The target was a phosphopantetheine--protein transferase from Cyanophyceae, possibly a single domain of it: MSLDTKLASDEIKGLGIDLAYIPWMTKLVEGYDRETLKLLFTAKEIDCCQSSSYPHRDFTVCFATKEAVAKAFGTGITEDIEWNQIEAHLTQDKLTICLHGRANVLAKRATIYLWKARWWHWDEHVLVHALAI

The starting design was a 92-residue minibinder: RRRRRRIRIAFSVRTEEAFERSFREVLRNGGKLRPAGEPREGELSLRVRATADEAEEVLRRLEALSERLPELPPLTEEALRDFLAELRAIAQ

Computed backbone of the complex, before any changes:
Amino acid sequence: MSLDTKLASDEIKGLGIDLAYIPWMTKLVEGYDRETLKLLFTAKEIDCCQSSSYPHRDFTVCFATKEAVAKAFGTGITEDIEWNQIEAHLTQDKLTICLHGRANVLAKRATIYLWKARWWHWDEHVLVHALAI
Amino acid sequence: RRRRRRIRIAFSVRTEEAFERSFREVLRNGGKLRPAGEPREGELSLRVRATADEAEEVLRRLEALSERLPELPPLTEEALRDFLAELRAIAQ
């Protein structure tokens, strides 16, 4: 019996990357009311984005983060979850991730205990990576 | 040798039409996120499995590229295909 001690540091379980374009997000966010947008974004995300100095960039970061998280899960998504169960928090350029409900349960089943995210913005593009650990 | 857990790495970018279709589809199905499917028309994608060291190298390459993006010409589809091929080679 080998001793798999888990004395090593945290282990990466997945990596998702999304490249998004702010004008496309702008068009869509402005085309729907708050209740419809809540199918994709949490109330907190909507409120934070709308009060920021660059709302549509921040909406784009939130959306790209959800996509990156879904990609990092990959085949670990074995049942339907909801997009608004993946919540992005963007405060002073720091991006963090909070999972809710079924998405959180699924992460624990996949032995994902920590999410790290980074993001970049240039011109009208946003790039996000999400690391499941 | 004993098989190690491989890390899923996924990256995609869409055309405008594919992006809008995806967004509207999410809203039409009540905000459900379904298990991952095959790449669709209008998507340029990479999906690979990598060791931890390979994934760290992919991250390093992504961060290095990202720091330089403001200085580079606009990303073309060809440049993206080349970059994704470079990342795929790391994971092989």

The site combined a strand edge, a helical surface and a loop. The binder's first strand paired with target L15 and I17, its first helix lay against target W24, M25, L28 and Y32, and the loop after that helix ran along target I77 to W83. All structures and binding effects described here were computed, and however plausible, they are not measurements. The starting design served as the first lead, and each variant was built on and compared with the current lead.

The first variant was L33P. Binder L33 rested against target A70, I77, I81 and W83 and made a backbone hydrogen bond with target I81. The modelled interface deteriorated. Proline touched only target T78 and W83, and the backbone bonds to target I81 and from binder K32 to target W83 disappeared. Proline has no amide hydrogen and restricts the backbone, which probably disturbed the pairing of the loops.

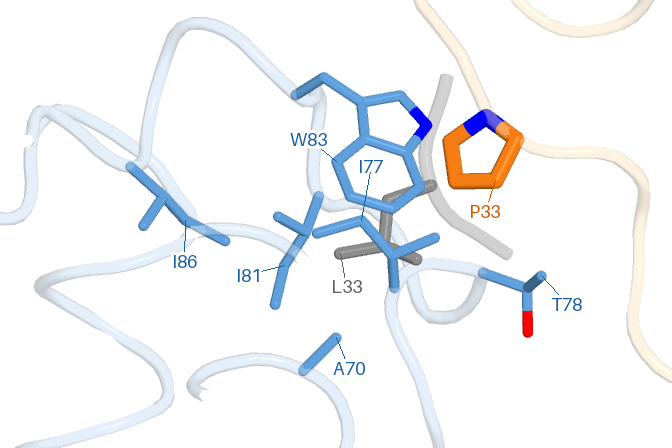
L33P near target A70, I77, T78, I81 and W83, with the old side chain in gray, the new one in orange and target residues in blue. The close-ups each come from a single predicted structure, whose polar contacts are dashed; a bond that most other predictions lack is treated as absent in the text.

F11Q replaced a ring in the binder's first strand that lay against target I17 and L19. The result was a predicted loss. Glutamine kept target I17 and hydrogen-bonded to the backbone of target D18, but let go of L19. A polar amide was likely a poor cover for these aliphatic side chains.

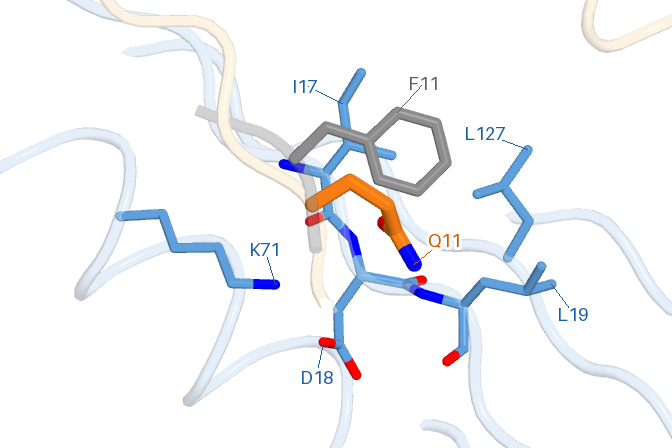
F11Q beside target I17, D18 and L19.

L27F and L69R came together. Binder L27, in the first helix, contacted target Y32, T36 and L39, while L69, in the second, had no lasting partner. The pair was predicted to be harmless, and the lead was unchanged. Phenylalanine met the same target residues and arginine found none, suggesting that position 27 had room for a ring but little use for it.

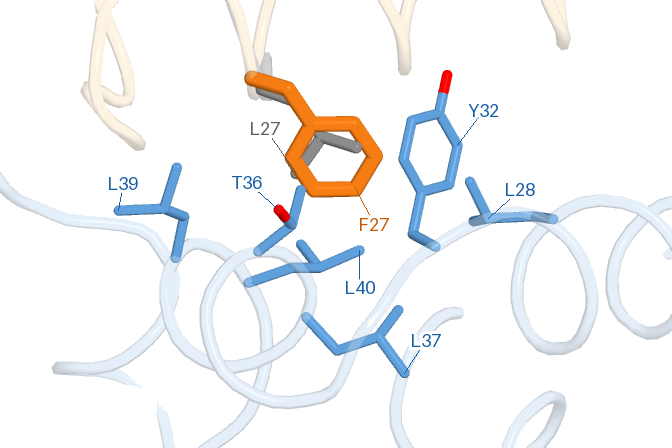
L27F among target Y32, T36 and L39.

I9F enlarged a strand residue that sat against target L15 and I17. By the model, this variant was about as likely to bind as the current lead, and it was not adopted. The ring kept target L15 but not I17. Staying hydrophobic may have been enough here.

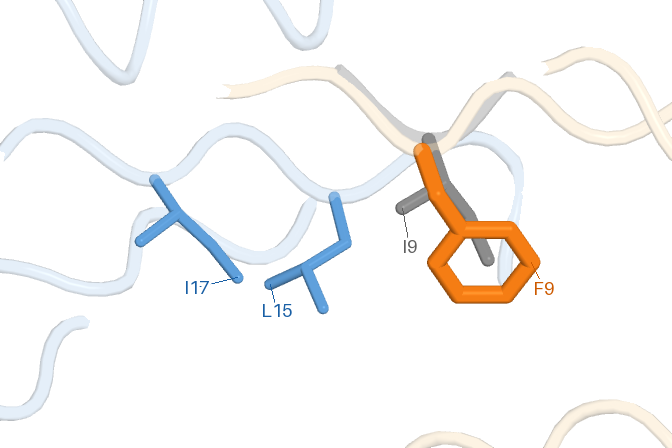
I9F with target L15 and I17.

The next variant combined A10L and E16A. Binder A10 paired through its backbone with target L15 and I17 and touched K71; binder E16, in the first helix, leaned on target W24 and formed a salt bridge with K27. A large predicted loss followed. Leucine retained the contacts of A10, whereas A16 kept target W24 but lost the salt bridge. This variant alone could not apportion the damage.

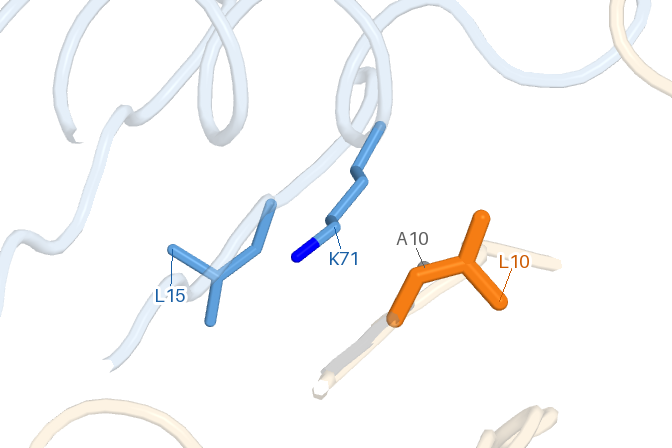
A10L next to target L15 and K71.

E16A was then tested alone, again replacing the partner of target W24 and K27. It was predicted to be harmful, though less so than the double mutation. Alanine still touched target W24, so the missing charge pair with K27 was the likely cost. The comparison also implied that A10L had added harm, perhaps by crowding the paired strands, although its contacts did not show this.

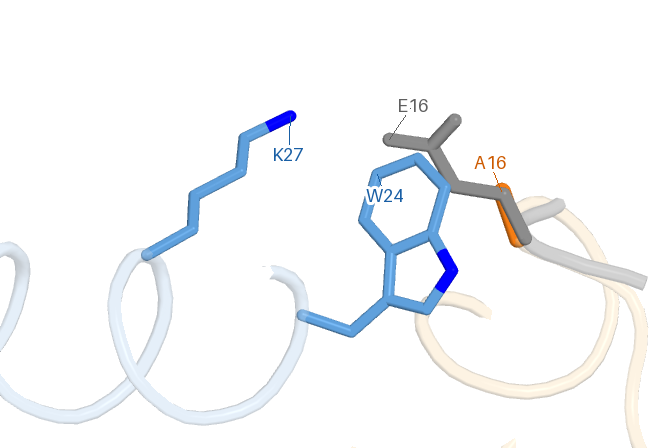
E16A facing target W24 and K27.

R34Q was paired with L69N. Binder R34, in the loop, only grazed target D80, and L69 had no stable contact. The variant was less likely to bind, by the model. Neither new residue engaged the target. Weaker attraction to the acidic target loop or a less stable binder helix was possible, but the contacts settled neither.

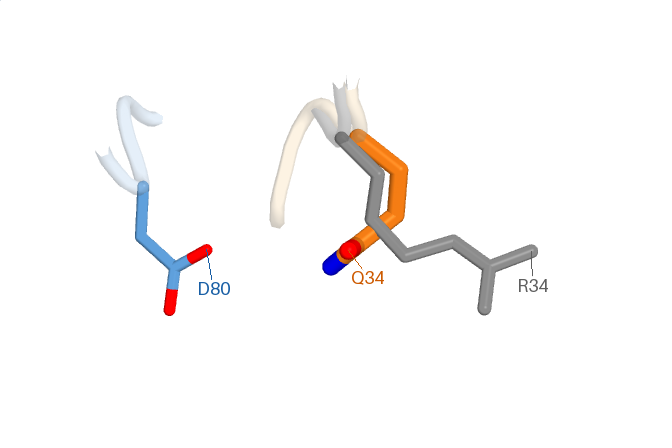
R34Q near target D80.

R8Q altered a strand residue whose backbone was hydrogen-bonded to target L15. The modelled interface deteriorated. Glutamine preserved that bond, so the contacts offered no clear explanation.

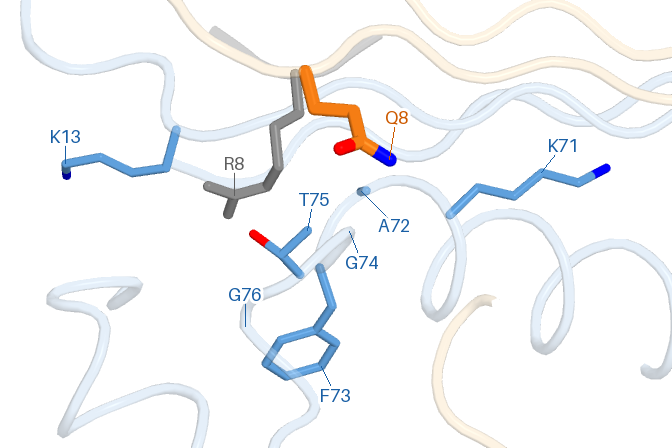
R8Q with target K13 and the stretch from K71 to G76.

L33I put an isomer in place of the loop leucine that touched target A70, I77, I81 and W83. This brought a predicted loss. Isoleucine kept the backbone bond to target I81 and most of the packing, but exchanged A70 for E82, and the binder's first helix lost contacts with target M25, L28 and L39. Branching close to the backbone may have suited this pocket poorly.

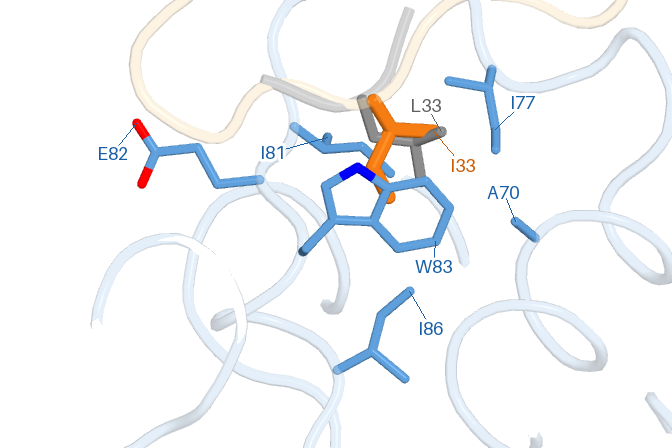
L33I among target A70, I77, I81, E82 and W83.

T15Q and F19P were made together. Binder T15, just before the first helix, brushed target W24, while F19, within it, nestled among target W24, M25, L28 and F63. The modelled interface deteriorated sharply. Q15 remained peripheral, P19 kept only target W24, and the salt bridge from binder E16 to target K27 broke. Replacing a large ring with a helix-breaking residue was the likelier cause, though it was not isolated.

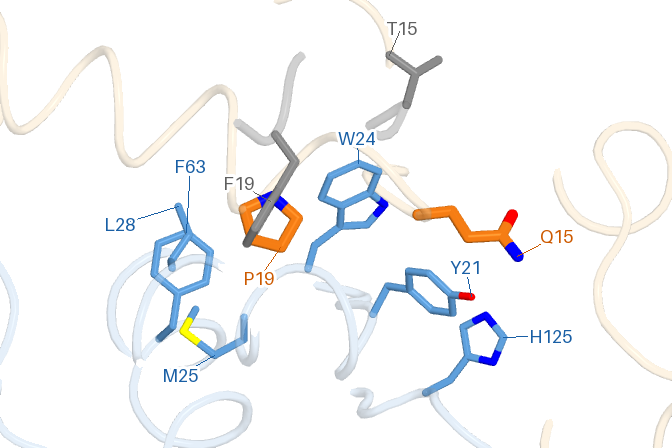
F19P and T15Q with target W24, M25, L28 and F63.

In the following variant, E16N changed the partner of target W24 and K27, and A36K changed a loop residue in glancing contact with target G74. Together they were predicted to be very harmful. Asparagine touched and hydrogen-bonded to target W24 but made no salt bridge, and lysine found no partner. This fitted a need for negative charge at position 16, although A36K may have contributed.

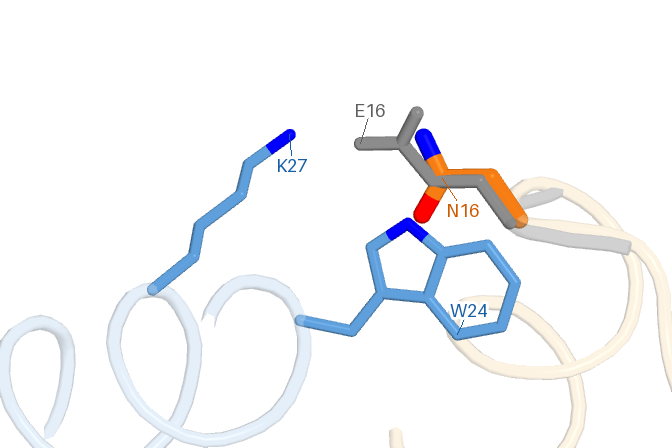
E16N beside target W24 and K27.

F19L and L75E came next. Binder F19 occupied the patch of target W24, M25, L28 and F63, and binder L75, in a later loop, touched target L19. The model made this variant much less likely to bind. Leucine at 19 no longer reached target M25, and E75 lost target L19. Both mutations thinned the hydrophobic packing, so either could have been responsible.

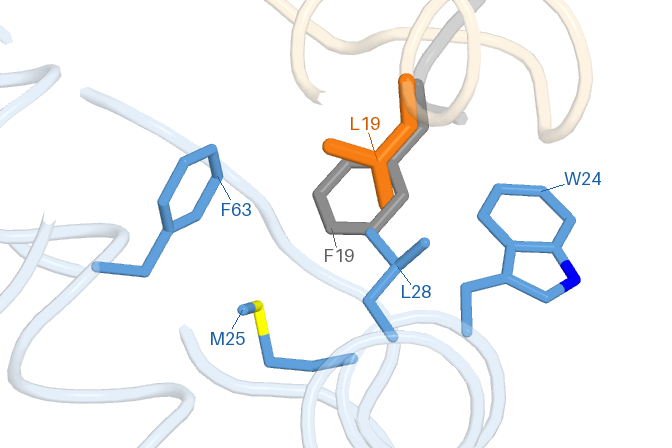
F19L against target W24, M25, L28 and F63.

R5L was combined with F11Q. Binder R5, early in the first strand, had no consistent contact, and F11 covered target I17 and L19. The predicted loss was large. The binder shifted on the target: L5 touched target E11, Q11 only skimmed target I17 and K71, and binder A10 lost its backbone bond to target L15. Since F11Q alone had cost less, R5L probably compounded the loosening of the strand.

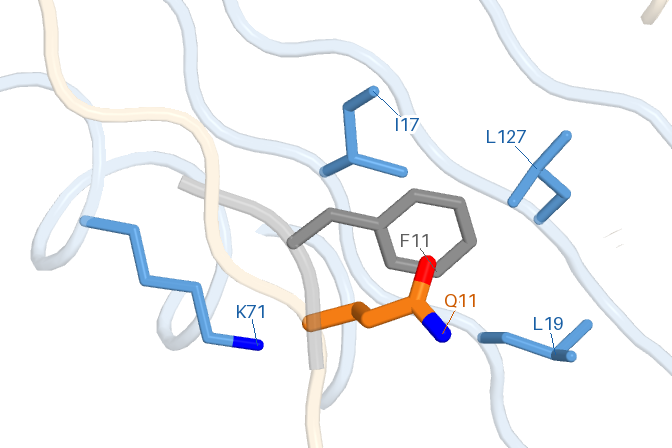
F11Q near target I17, L19 and K71.

E63W changed a residue in the binder's second helix that had no regular contact with the target. It was predicted to be harmful. Tryptophan made no lasting contact either, leaving the result unexplained by the interface.

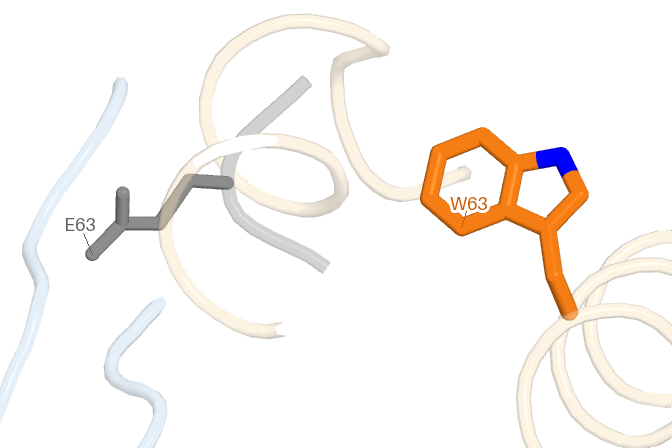
E63W, with the old binder laid onto the new pose and no target residue close enough to draw.

L33M came with P70A. Binder L33 sat among target A70, I77, I81 and W83, while P70, in the second helix, had no settled partner. The modelled interface improved, and this variant became the current lead. Methionine kept the backbone bond to target I81 and lay against I81, E82, W83 and I86. The new binder alanine contacted target W120 and W122. An unbranched chain may have fitted the loop pocket better, and removing proline may have let the helix settle on the tryptophans, but neither mutation was tested alone.

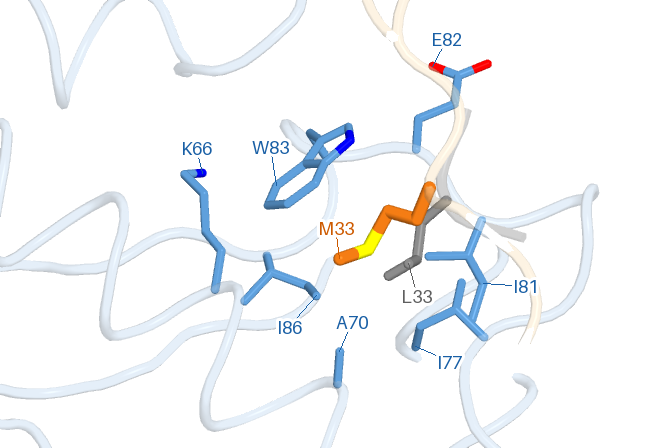
L33M among target I81, E82, W83 and I86.

R8I and R14Y were made on that new lead. Binder R8 now paired with target K13 and L15 and hydrogen-bonded to the backbone of target A72 and F73; binder R14, in the loop after the strand, formed a salt bridge with target E67. The prediction was essentially unchanged, so neither was kept. I8 retained the bond to target L15 and touched G74, while Y14 touched and hydrogen-bonded to target E67. The new contacts may have offset those lost.

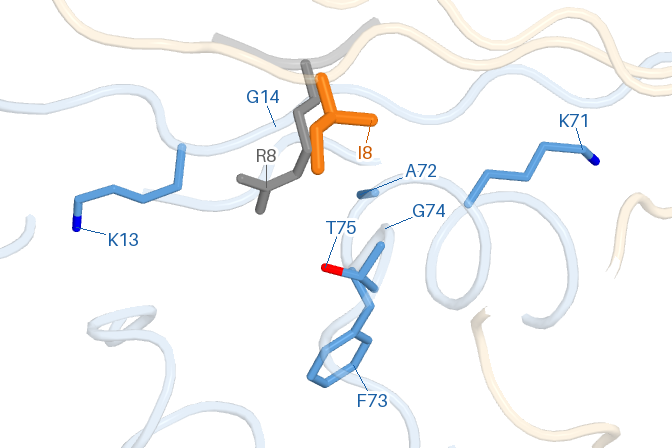
R8I with target K13, A72, F73 and G74.

L72E changed a loop residue after the second helix that had no persistent target contact. It gave a predicted gain and became the current lead. Glutamate made no lasting contact either, and binder R8 lost its bonds to target A72 and F73. The contacts did not account for the gain; a charged residue may simply have suited an exposed position.

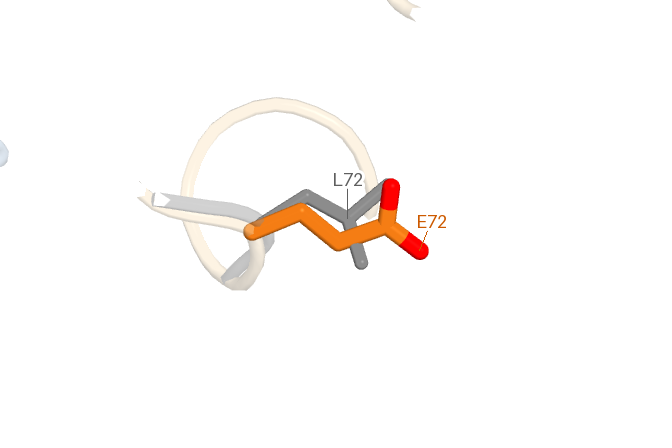
L72E, with no target residue close enough to draw.

S66Y enlarged a second-helix residue that touched target W120 and hydrogen-bonded to H129. The model judged it harmless but no better, and serine stayed. Tyrosine kept both interactions and added packing with target I17, L127 and H129, while binder A70 lost target W120. The extra bulk seemingly traded contacts without a net benefit.

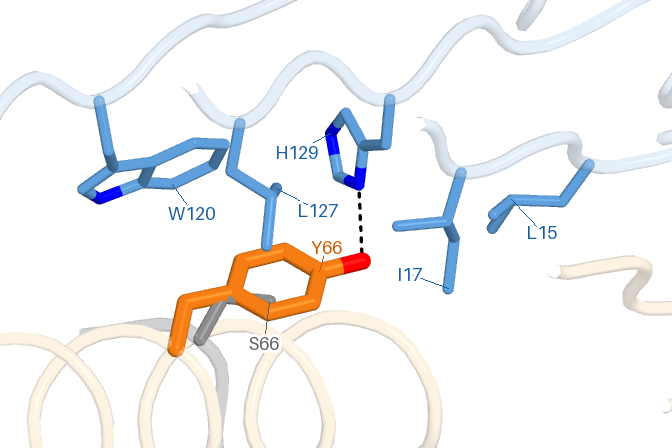
S66Y among target I17, W120, L127 and H129.

The best design overall carried L33M, P70A and L72E. It had a confidently modelled interface and was predicted to be more likely to bind than the start: RRRRRRIRIAFSVRTEEAFERSFREVLRNGGKMRPAGEPREGELSLRVRATADEAEEVLRRLEALSERLAEEPPLTEEALRDFLAELRAIAQ

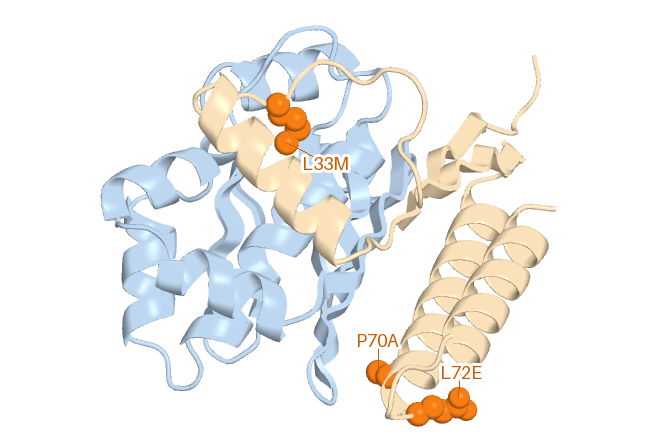
The final complex, with the target in pale blue, the binder in pale orange and the side chains that differ from the start as orange spheres.

For this target, the predictions favor a binder strand paired with target L15 to L19, with a hydrophobic residue at 9, probably a small one at 10, and phenylalanine over glutamine at 11. In the first helix, they favor glutamate at 16 opposite target K27 and, on evidence from paired mutations only, phenylalanine at 19 against target W24, M25, L28 and F63. Either leucine or phenylalanine appears acceptable at 27. Position 33 should keep its backbone bond to target I81 and offer a flexible hydrophobic chain to target W83 and I86. Methionine there was favored together with alanine at 70, which faces target W120 and W122, and glutamate was favored at 72.

The predictions argue against proline or isoleucine at 33, neutral replacements at 16, glutamine at 8 and tryptophan at 63. Proline at 19 and a charge at 75, next to target L19, are also suspect. Larger rings at 9, 27 and 66 brought no predicted gain, so added contact alone is not a reason to prefer a side chain.